Biochemist: The target is abasic site processing protein, with this sequence: MICRTFRAAWRQAQPCIIPATAIYEPDWRYGRAIPTRINRRDGEPMSLAGLRERWTSPTGEVVHSYTMLTINADDHPLMRDYHRTGAEKRMVVILPHGLIHDWLATPASASMEFMRQYPAERLYAEPWYPEVGSD

The starting binder is: QEVYLSDYNIIFLRDKDGNIYAQLNEDGPVVKGEYVEKDGKTYFRPFLRDKDRIVDYPILVEDLLSPNPIIFAAAFAIFQ

A model of the two together, with the target as the first chain:
Amino acid sequence: MICRTFRAAWRQAQPCIIPATAIYEPDWRYGRAIPTRINRRDGEPMSLAGLRERWTSPTGEVVHSYTMLTINADDHPLMRDYHRTGAEKRMVVILPHGLIHDWLATPASASMEFMRQYPAERLYAEPWYPEVGSD
Amino acid sequence: QEVYLSDYNIIFLRDKDGNIYAQLNEDGPVVKGEYVEKDGKTYFRPFLRDKDRIVDYPILVEDLLSPNPIIFAAAFAIFQ
């Protein structure tokens, strides 16, 4: 569930990178949550675009927070098939390696050029069944 | 184009004594975590849950303690 609009948080927060080897999206269509594991086909970690904030309270407490950015995925050949119907289809923003430095240096006012769908042909998705161990 | 935040805002709190805690969104319970070593770096891995689901969003301790605006976090796996 989206808590806040991007524009409000974006103006006050700094860009960050959240590396992830895999993302799991639950599928509720069959009466239980079945994770779908999504990863880069080349096996390298995804560089997820995120926002972070840092605050120091008047009493000296330090608060750090971060979140990921998502964009519409209705027309994404892979991600459109793994979302539940009835809600807008969304996907995280995965940055190509060549854009990471520029993303981290980008002021919020210029950041929309990074908000692109990662190519579906560079992703792999499969159902993931945890606890299926060998004996 | 609309850009939205994910459902999770991962909040890390450091009190005056240096203890680190975490919170899932502003209304979630404050929890502790564990420290994990990976590739020569130390991460704080909070015990976050959304009901019965594990929410695994570690943060590099070096970034959490730094006033530097550039932060990198590593995740082992992210459940949405």
């Amino acid at each position: 569930m989206i808590c806040r609009t991007f524009r409000a948080a974006w103006r006050q927060a700094q860009p960050c990178i959240i590396p992830a080897t895999a993302i799991y999206e639950p599928d509720w269509r069959y009466g239980r949550a079945i994770p779908t594991r999504i990863n880069r086909r080349d096996g390298e970690p995804m560089s997820l675009a995120g926002l972070r904030e840092r605050w120091t309270s008047p009493t000296g407490e330090v608060v750090h927070s971060y979140t990921m950015l998502t964009i519409n995925a209705d027309d994404h050949p892979l991600m459109r098939d793994y979302h539940r119907t009835g809600a807008e289809k969304r996907m995280v923003v995965i940055l190509p390696h060549g854009l990471i430095h520029d993303w981290l240096a980008t002021p919020a006012s210029a950041s929309m050029e990074f908000m692109r769908q990662y190519p579906a042909e560079r992703l792999y998705a499969e159902p993931w069944y945890p606890e299926v161990g060998s004996d | 184009q609309e850009v939205y935040l994910s459902d999770y805002n991962i909040i890390f709190l450091r009190d005056k004594d240096g203890n680190i805690y975490a919170q899932l969104n502003e209304d979630g319970p404050v929890v502790k975590g564990e420290y994990v070593e990976k590739d020569g770096k130390t991460y704080f891995r909070p015990f976050l849950r959304d009901k019965d689901r594990i929410v695994d969003y570690p943060i590099l301790v070096e970034d959490l303690l730094s006033p530097n605006p550039i932060i990198f976090a590593a995740a082992f796996a992210i459940f949405q």

Structural biologist: All structures and outcomes here come from comparing computed predictions, not from measurements.

Biochemist: Where does the Y57I, P67D variant land relative to the starting binder?

Structural biologist: Above it in predicted binding, so it becomes the template, the design that further replacements build on. Binder loop residue P67 has no steady contact, whereas D67 forms salt bridges with target R52 and R54. In another loop, I57 gives up the tyrosine's packing against target Y66 and M68. The charge pairing plausibly outweighs that loss, though the replacements arrive together.

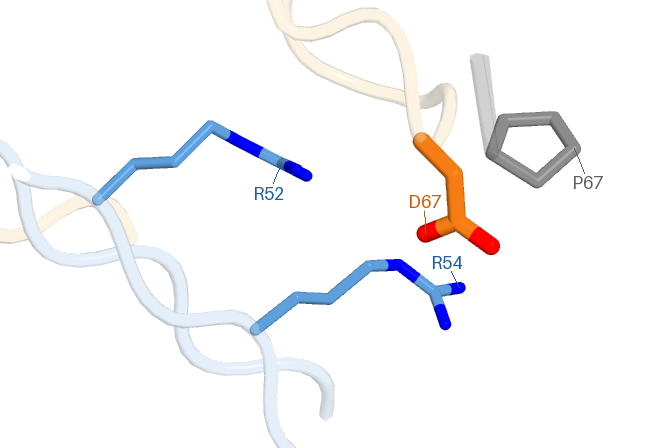
P67D beside target R52 and R54, with the old side chain gray, the new one orange and target residues blue. These views use one predicted model apiece and draw its polar contacts as dashes; a bond that most other predictions lack is treated as absent in the text.

Biochemist: Does binding rise after K16L and A73V?

Structural biologist: No, it is predicted to fall, and the template stays. Both loop replacements add packing, L16 against target G60 and E61, and V73 against target I18. However, binder F76 loses a backbone hydrogen bond to target Y24, which may cost more.

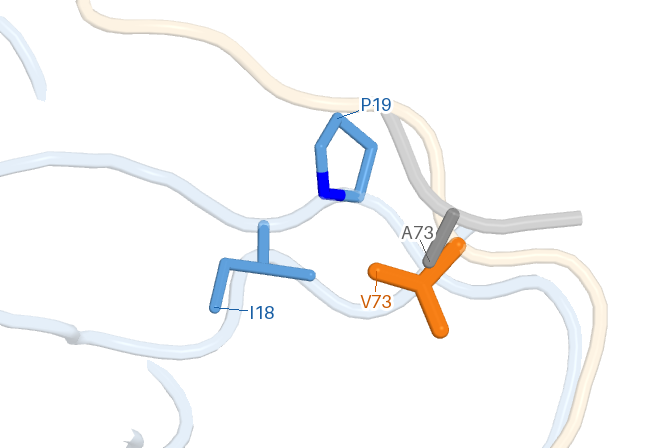
A73V beside target I18 and P19.

Biochemist: Is the L5D, P69L variant a stronger or weaker binder than the template?

Structural biologist: A far weaker one in the prediction, with no reliable binding pose. In the template, loop residue L5 grazes target L51, M68 and L69, while P69 rests on target L104 and bonds to the backbone of I17. A charge in greasy surroundings or the loss of proline's rigidity could be responsible.

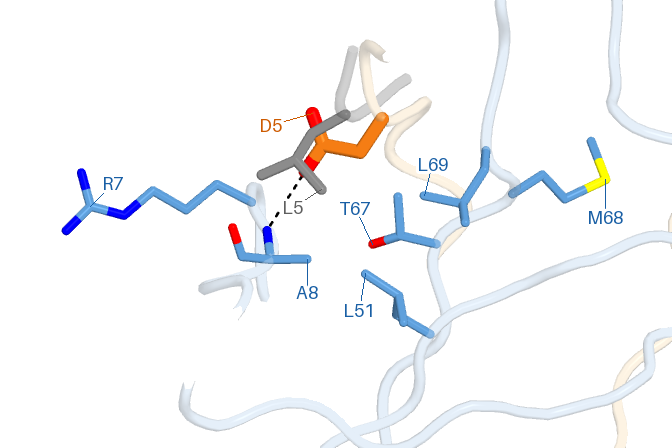
L5D with target L51, T67, M68 and L69.

Biochemist: Is R53K with D67E an improvement?

Structural biologist: No, it is a large predicted step backward, and the binder cannot be placed with confidence. Binder loop residue R53 has no lasting target contact, while D67 pairs with target R52 and R54. Both replacements preserve charge, so shape probably matters, whether through glutamate's extra length or a role for R53 within the binder.

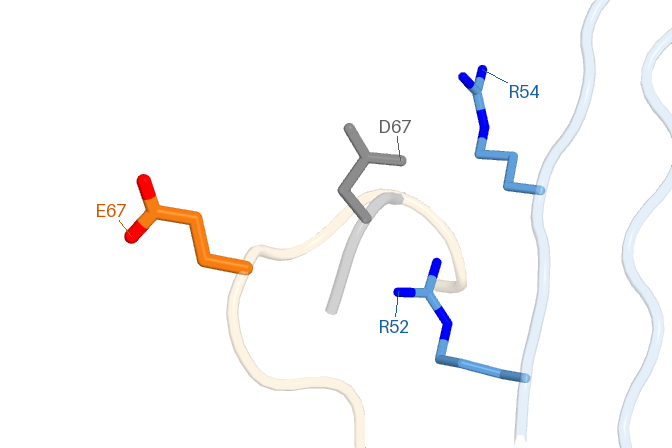
D67E beside target R52 and R54.

Biochemist: How should I71T rank against the template?

Structural biologist: Below it in predicted binding. Binder loop residue I71 lies against target Y66 and shares a backbone hydrogen bond with target I17. T71 keeps neither, the pose shifts, and binder P69, I70 and A73 lose contacts too. The smaller, more polar threonine seems unable to anchor this loop.

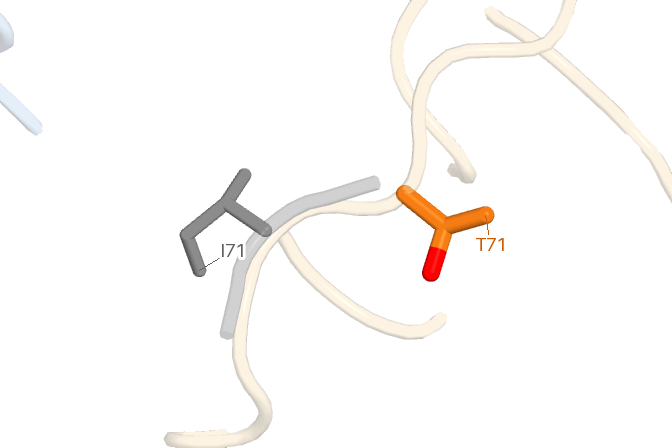
I71T, with no target residue close enough to be drawn.

Biochemist: What do D27Y and A77S do to affinity?

Structural biologist: They reduce predicted affinity. Binder loop position 27 has no steady contact either way, and strand residue S77 meets target Y24 as alanine does. Elsewhere, the salt bridge to target R54 and backbone bonds to target P19 and A22 disappear. The contacts at the replaced positions don't explain why.

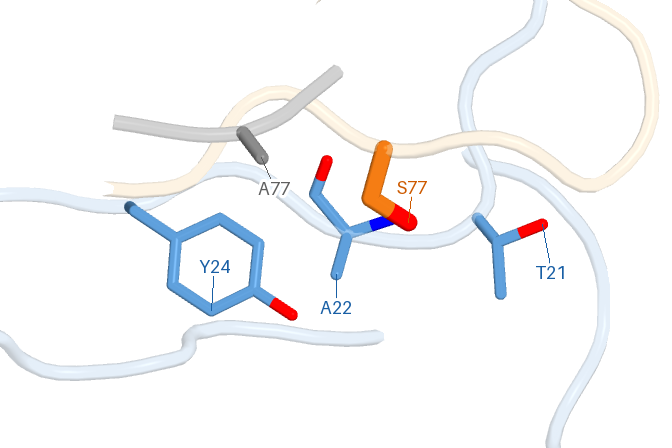
A77S with target T21, A22 and Y24.

Biochemist: Where does E26D with F72V land?

Structural biologist: Far below the template in the prediction, without a dependable pose. Binder E26 only brushes target R4, whereas F72, in another loop, sits against target P19. Aromatic rings pack well on proline, so I suspect the lost ring, but this pair cannot establish that.

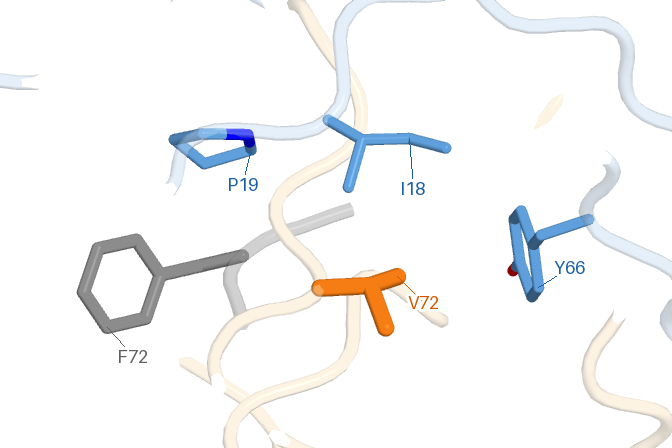
F72V with target I18, P19 and Y66.

Biochemist: Does binding rise after D27P and F72H?

Structural biologist: No, predicted binding falls steeply, and no convincing pose emerges. Histidine offers target P19 a smaller, more polar ring than phenylalanine does. Proline could also distort the binder loop at 27, even though D27 has no steady hold on the target.

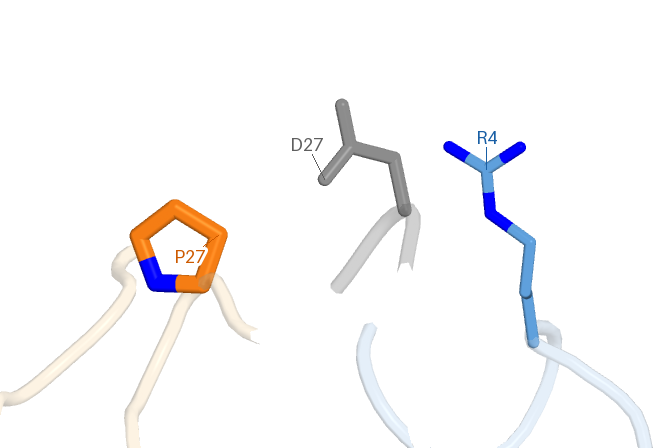
D27P near target R4.

Biochemist: Which better describes the L13Y, A73V variant, stronger or weaker?

Structural biologist: A stronger predicted binder, and the new template. Binder strand residue Y13 keeps leucine's contact with target V63. V73 retains the backbone bond to target P19 and adds hydrophobic packing against I18 and A20. Nearby, binder F72 gains target P45, and binder A75 gains target Y24. Since A73V also appears in the weaker K16L variant, its partner replacement seems to matter.

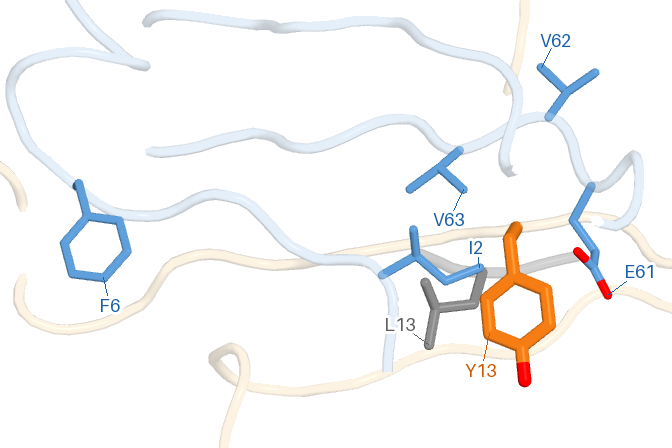
L13Y with target I2, F6 and V63.

Biochemist: Is Y8L with A77K an improvement?

Structural biologist: No, it is predicted to be on par, so neither is kept. Binder loop position 8 bonds to target T67 through its backbone, which leucine can also supply, and K77 still lies against target Y24. Both positions appear to tolerate some change.

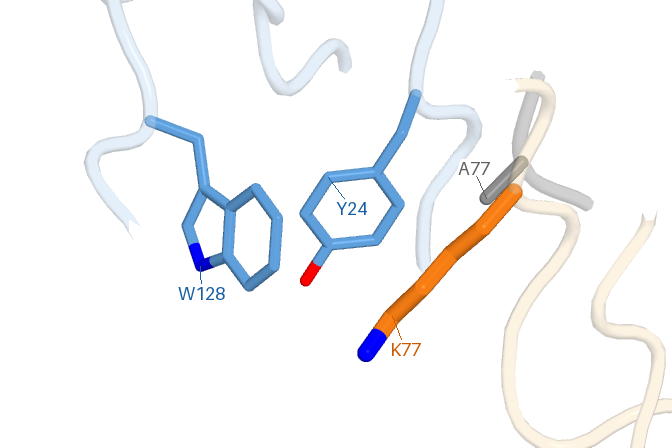
A77K beside target Y24 and W128.

Biochemist: How should F72V alone be ranked?

Structural biologist: Far below the template in predicted binding, with no trustworthy pose. Binder F72 now spans target P19 and P45, and valine presumably lacks the reach and flat face to do so. This replacement is damaging even without E26D.

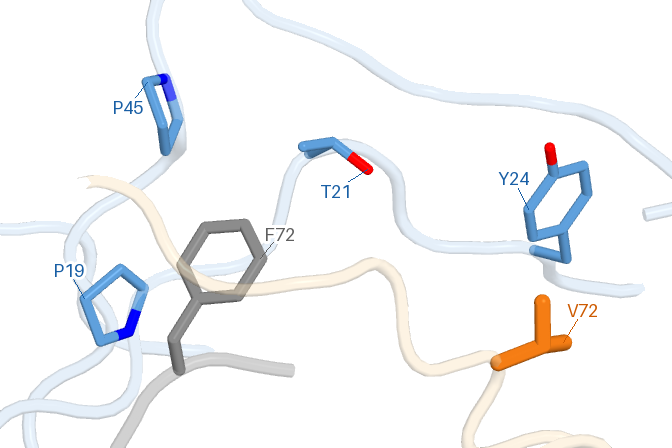
F72V with target P19, T21, Y24 and P45.

Biochemist: What do Y4K and I70V do to affinity?

Structural biologist: They sharply reduce predicted affinity. Binder loop residue K4 keeps the backbone bonds to target T70 and trades tyrosine's hydrogen bond with target E88 for a salt bridge, but puts a positive charge beside target R90. The shorter V70 keeps target P19 and gains I17 but loses L104. Repulsion, lost packing or both could explain the drop.

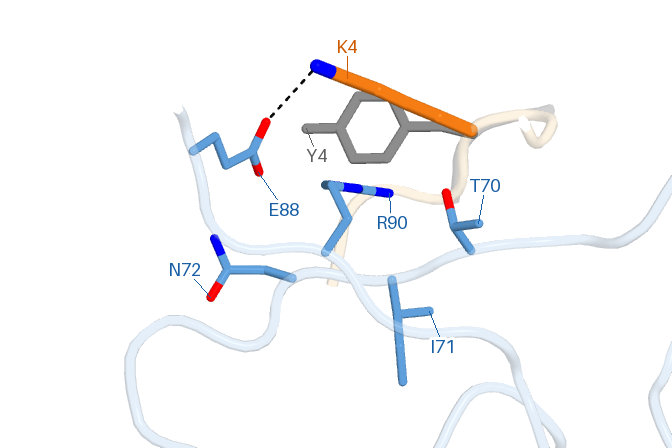
Y4K with target T70, E88 and R90.

Biochemist: Where does L5I land?

Structural biologist: Far below the template, with the predicted pose now uncertain. Binder L5 nestles against target W10 in this template. Isoleucine is similarly greasy but branches closer to the backbone, so the site appears to need leucine's shape as well as its hydrophobicity.

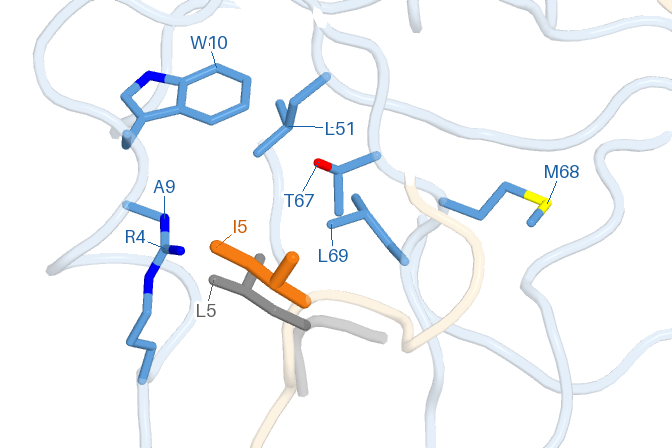
L5I with target A9, W10, L51 and L69.

Biochemist: Does binding rise after V30R?

Structural biologist: Yes, predicted binding rises, and this becomes the template. Binder loop residue V30 touches target M1, while R30 instead forms a salt bridge with target E61. Arginine's length and charge probably suit that acidic partner. Binder V3 and L5 also gain packing against target F6 and A9, respectively.

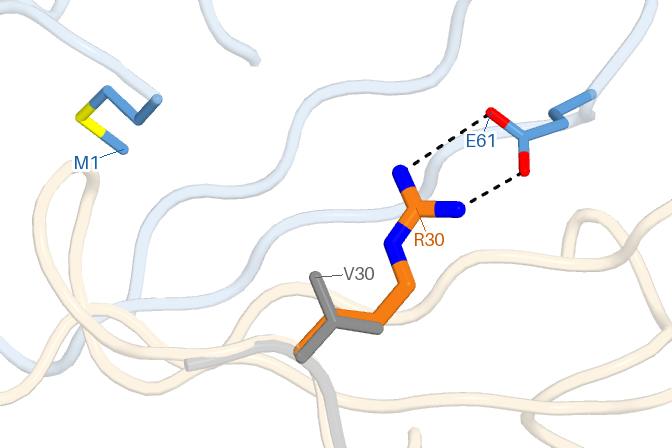
V30R with target M1 and E61.

Biochemist: Is the N9D variant stronger or weaker?

Structural biologist: Much weaker, by prediction. Binder loop residue N9 rests against target M1 and hydrogen bonds to its backbone. D9 bonds to target T67 instead, and binder Q80 loses target W28. Asparagine's amide can donate a hydrogen bond where aspartate's carboxylate cannot, which may be the difference.

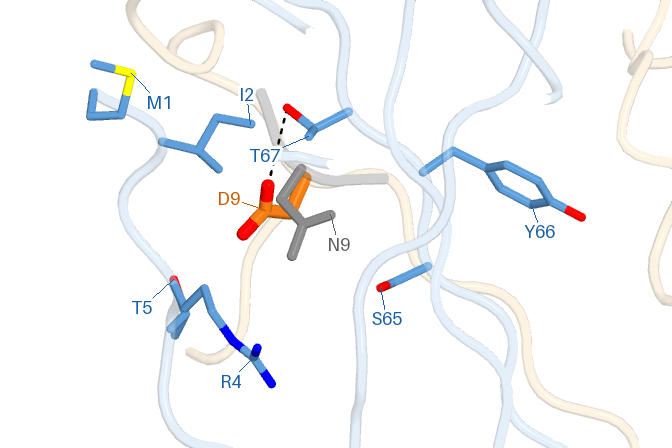
N9D with target M1, I2 and T67.

Biochemist: Is D67P an improvement?

Structural biologist: No, it is a large step backward in predicted binding. Restoring proline removes the salt bridges to target R52 and R54, leaving only a glancing contact with R54, and packing against target A20, Y24 and W28 is lost too. This isolates the value of binder D67, while the effect of Y57I alone remains unknown.

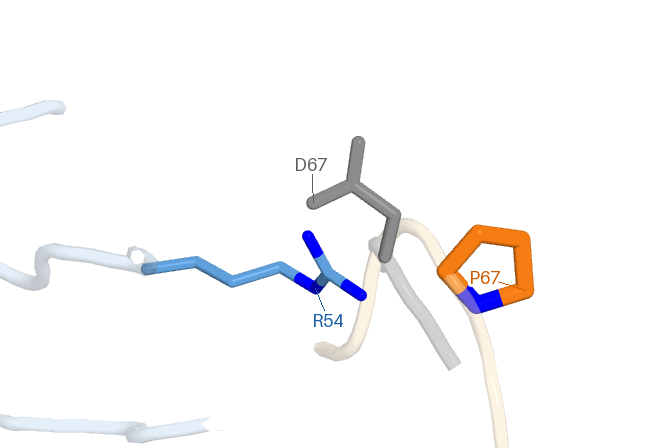
D67P near target R54.

Biochemist: Which design comes out best overall?

Structural biologist: The one carrying L13Y, V30R, Y57I, P67D and A73V. It is predicted to bind far better than the start, with a confidently modelled interface. Its sequence is: QEVYLSDYNIIFYRDKDGNIYAQLNEDGPRVKGEYVEKDGKTYFRPFLRDKDRIVDIPILVEDLLSDNPIIFVAAFAIFQ

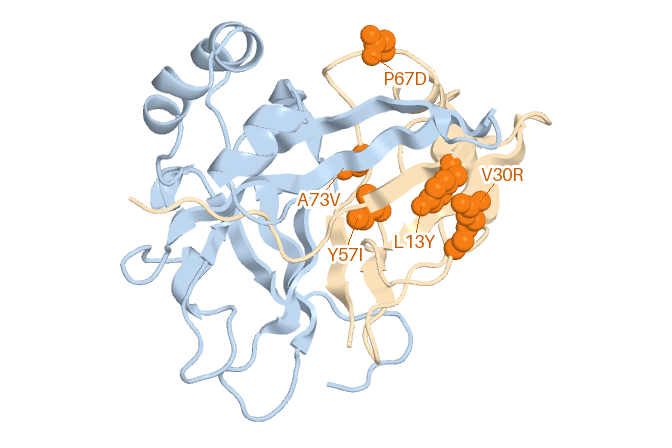
The final complex, with the target pale blue, the binder pale orange and side chains that differ from the start as orange spheres.

Biochemist: What does this target want from a binder?

Structural biologist: The predictions favor extended backbone pairing supported by closely fitting side chains. Binder Y4, S6, I10, F12 and R14 pair with target T70, M68, Y66, H64 and V62. Binder P69, I71, V73, F76 and I78 follow a second target stretch, from I17 to Y24.

The clearest side-chain preferences in the binder are leucine at 5, an amide at 9 for target M1, hydrophobic isoleucine at 71 for target C16 and Y66, and phenylalanine at 72 against target P19 and P45. Charge is favored where it is well matched, with aspartate at 67 facing target R52 and R54, and arginine at 30 facing target E61. Binder Y13 and V73 are supported only as a pair, as is keeping Y4 and I70.

The predictions argue against shrinking the anchors at 71 and 72, putting an acid at 9 or removing the one at 67, and possibly against a positive charge beside target R90. They also discourage assuming that a similar side chain will do, since even L5I sharply weakens predicted binding.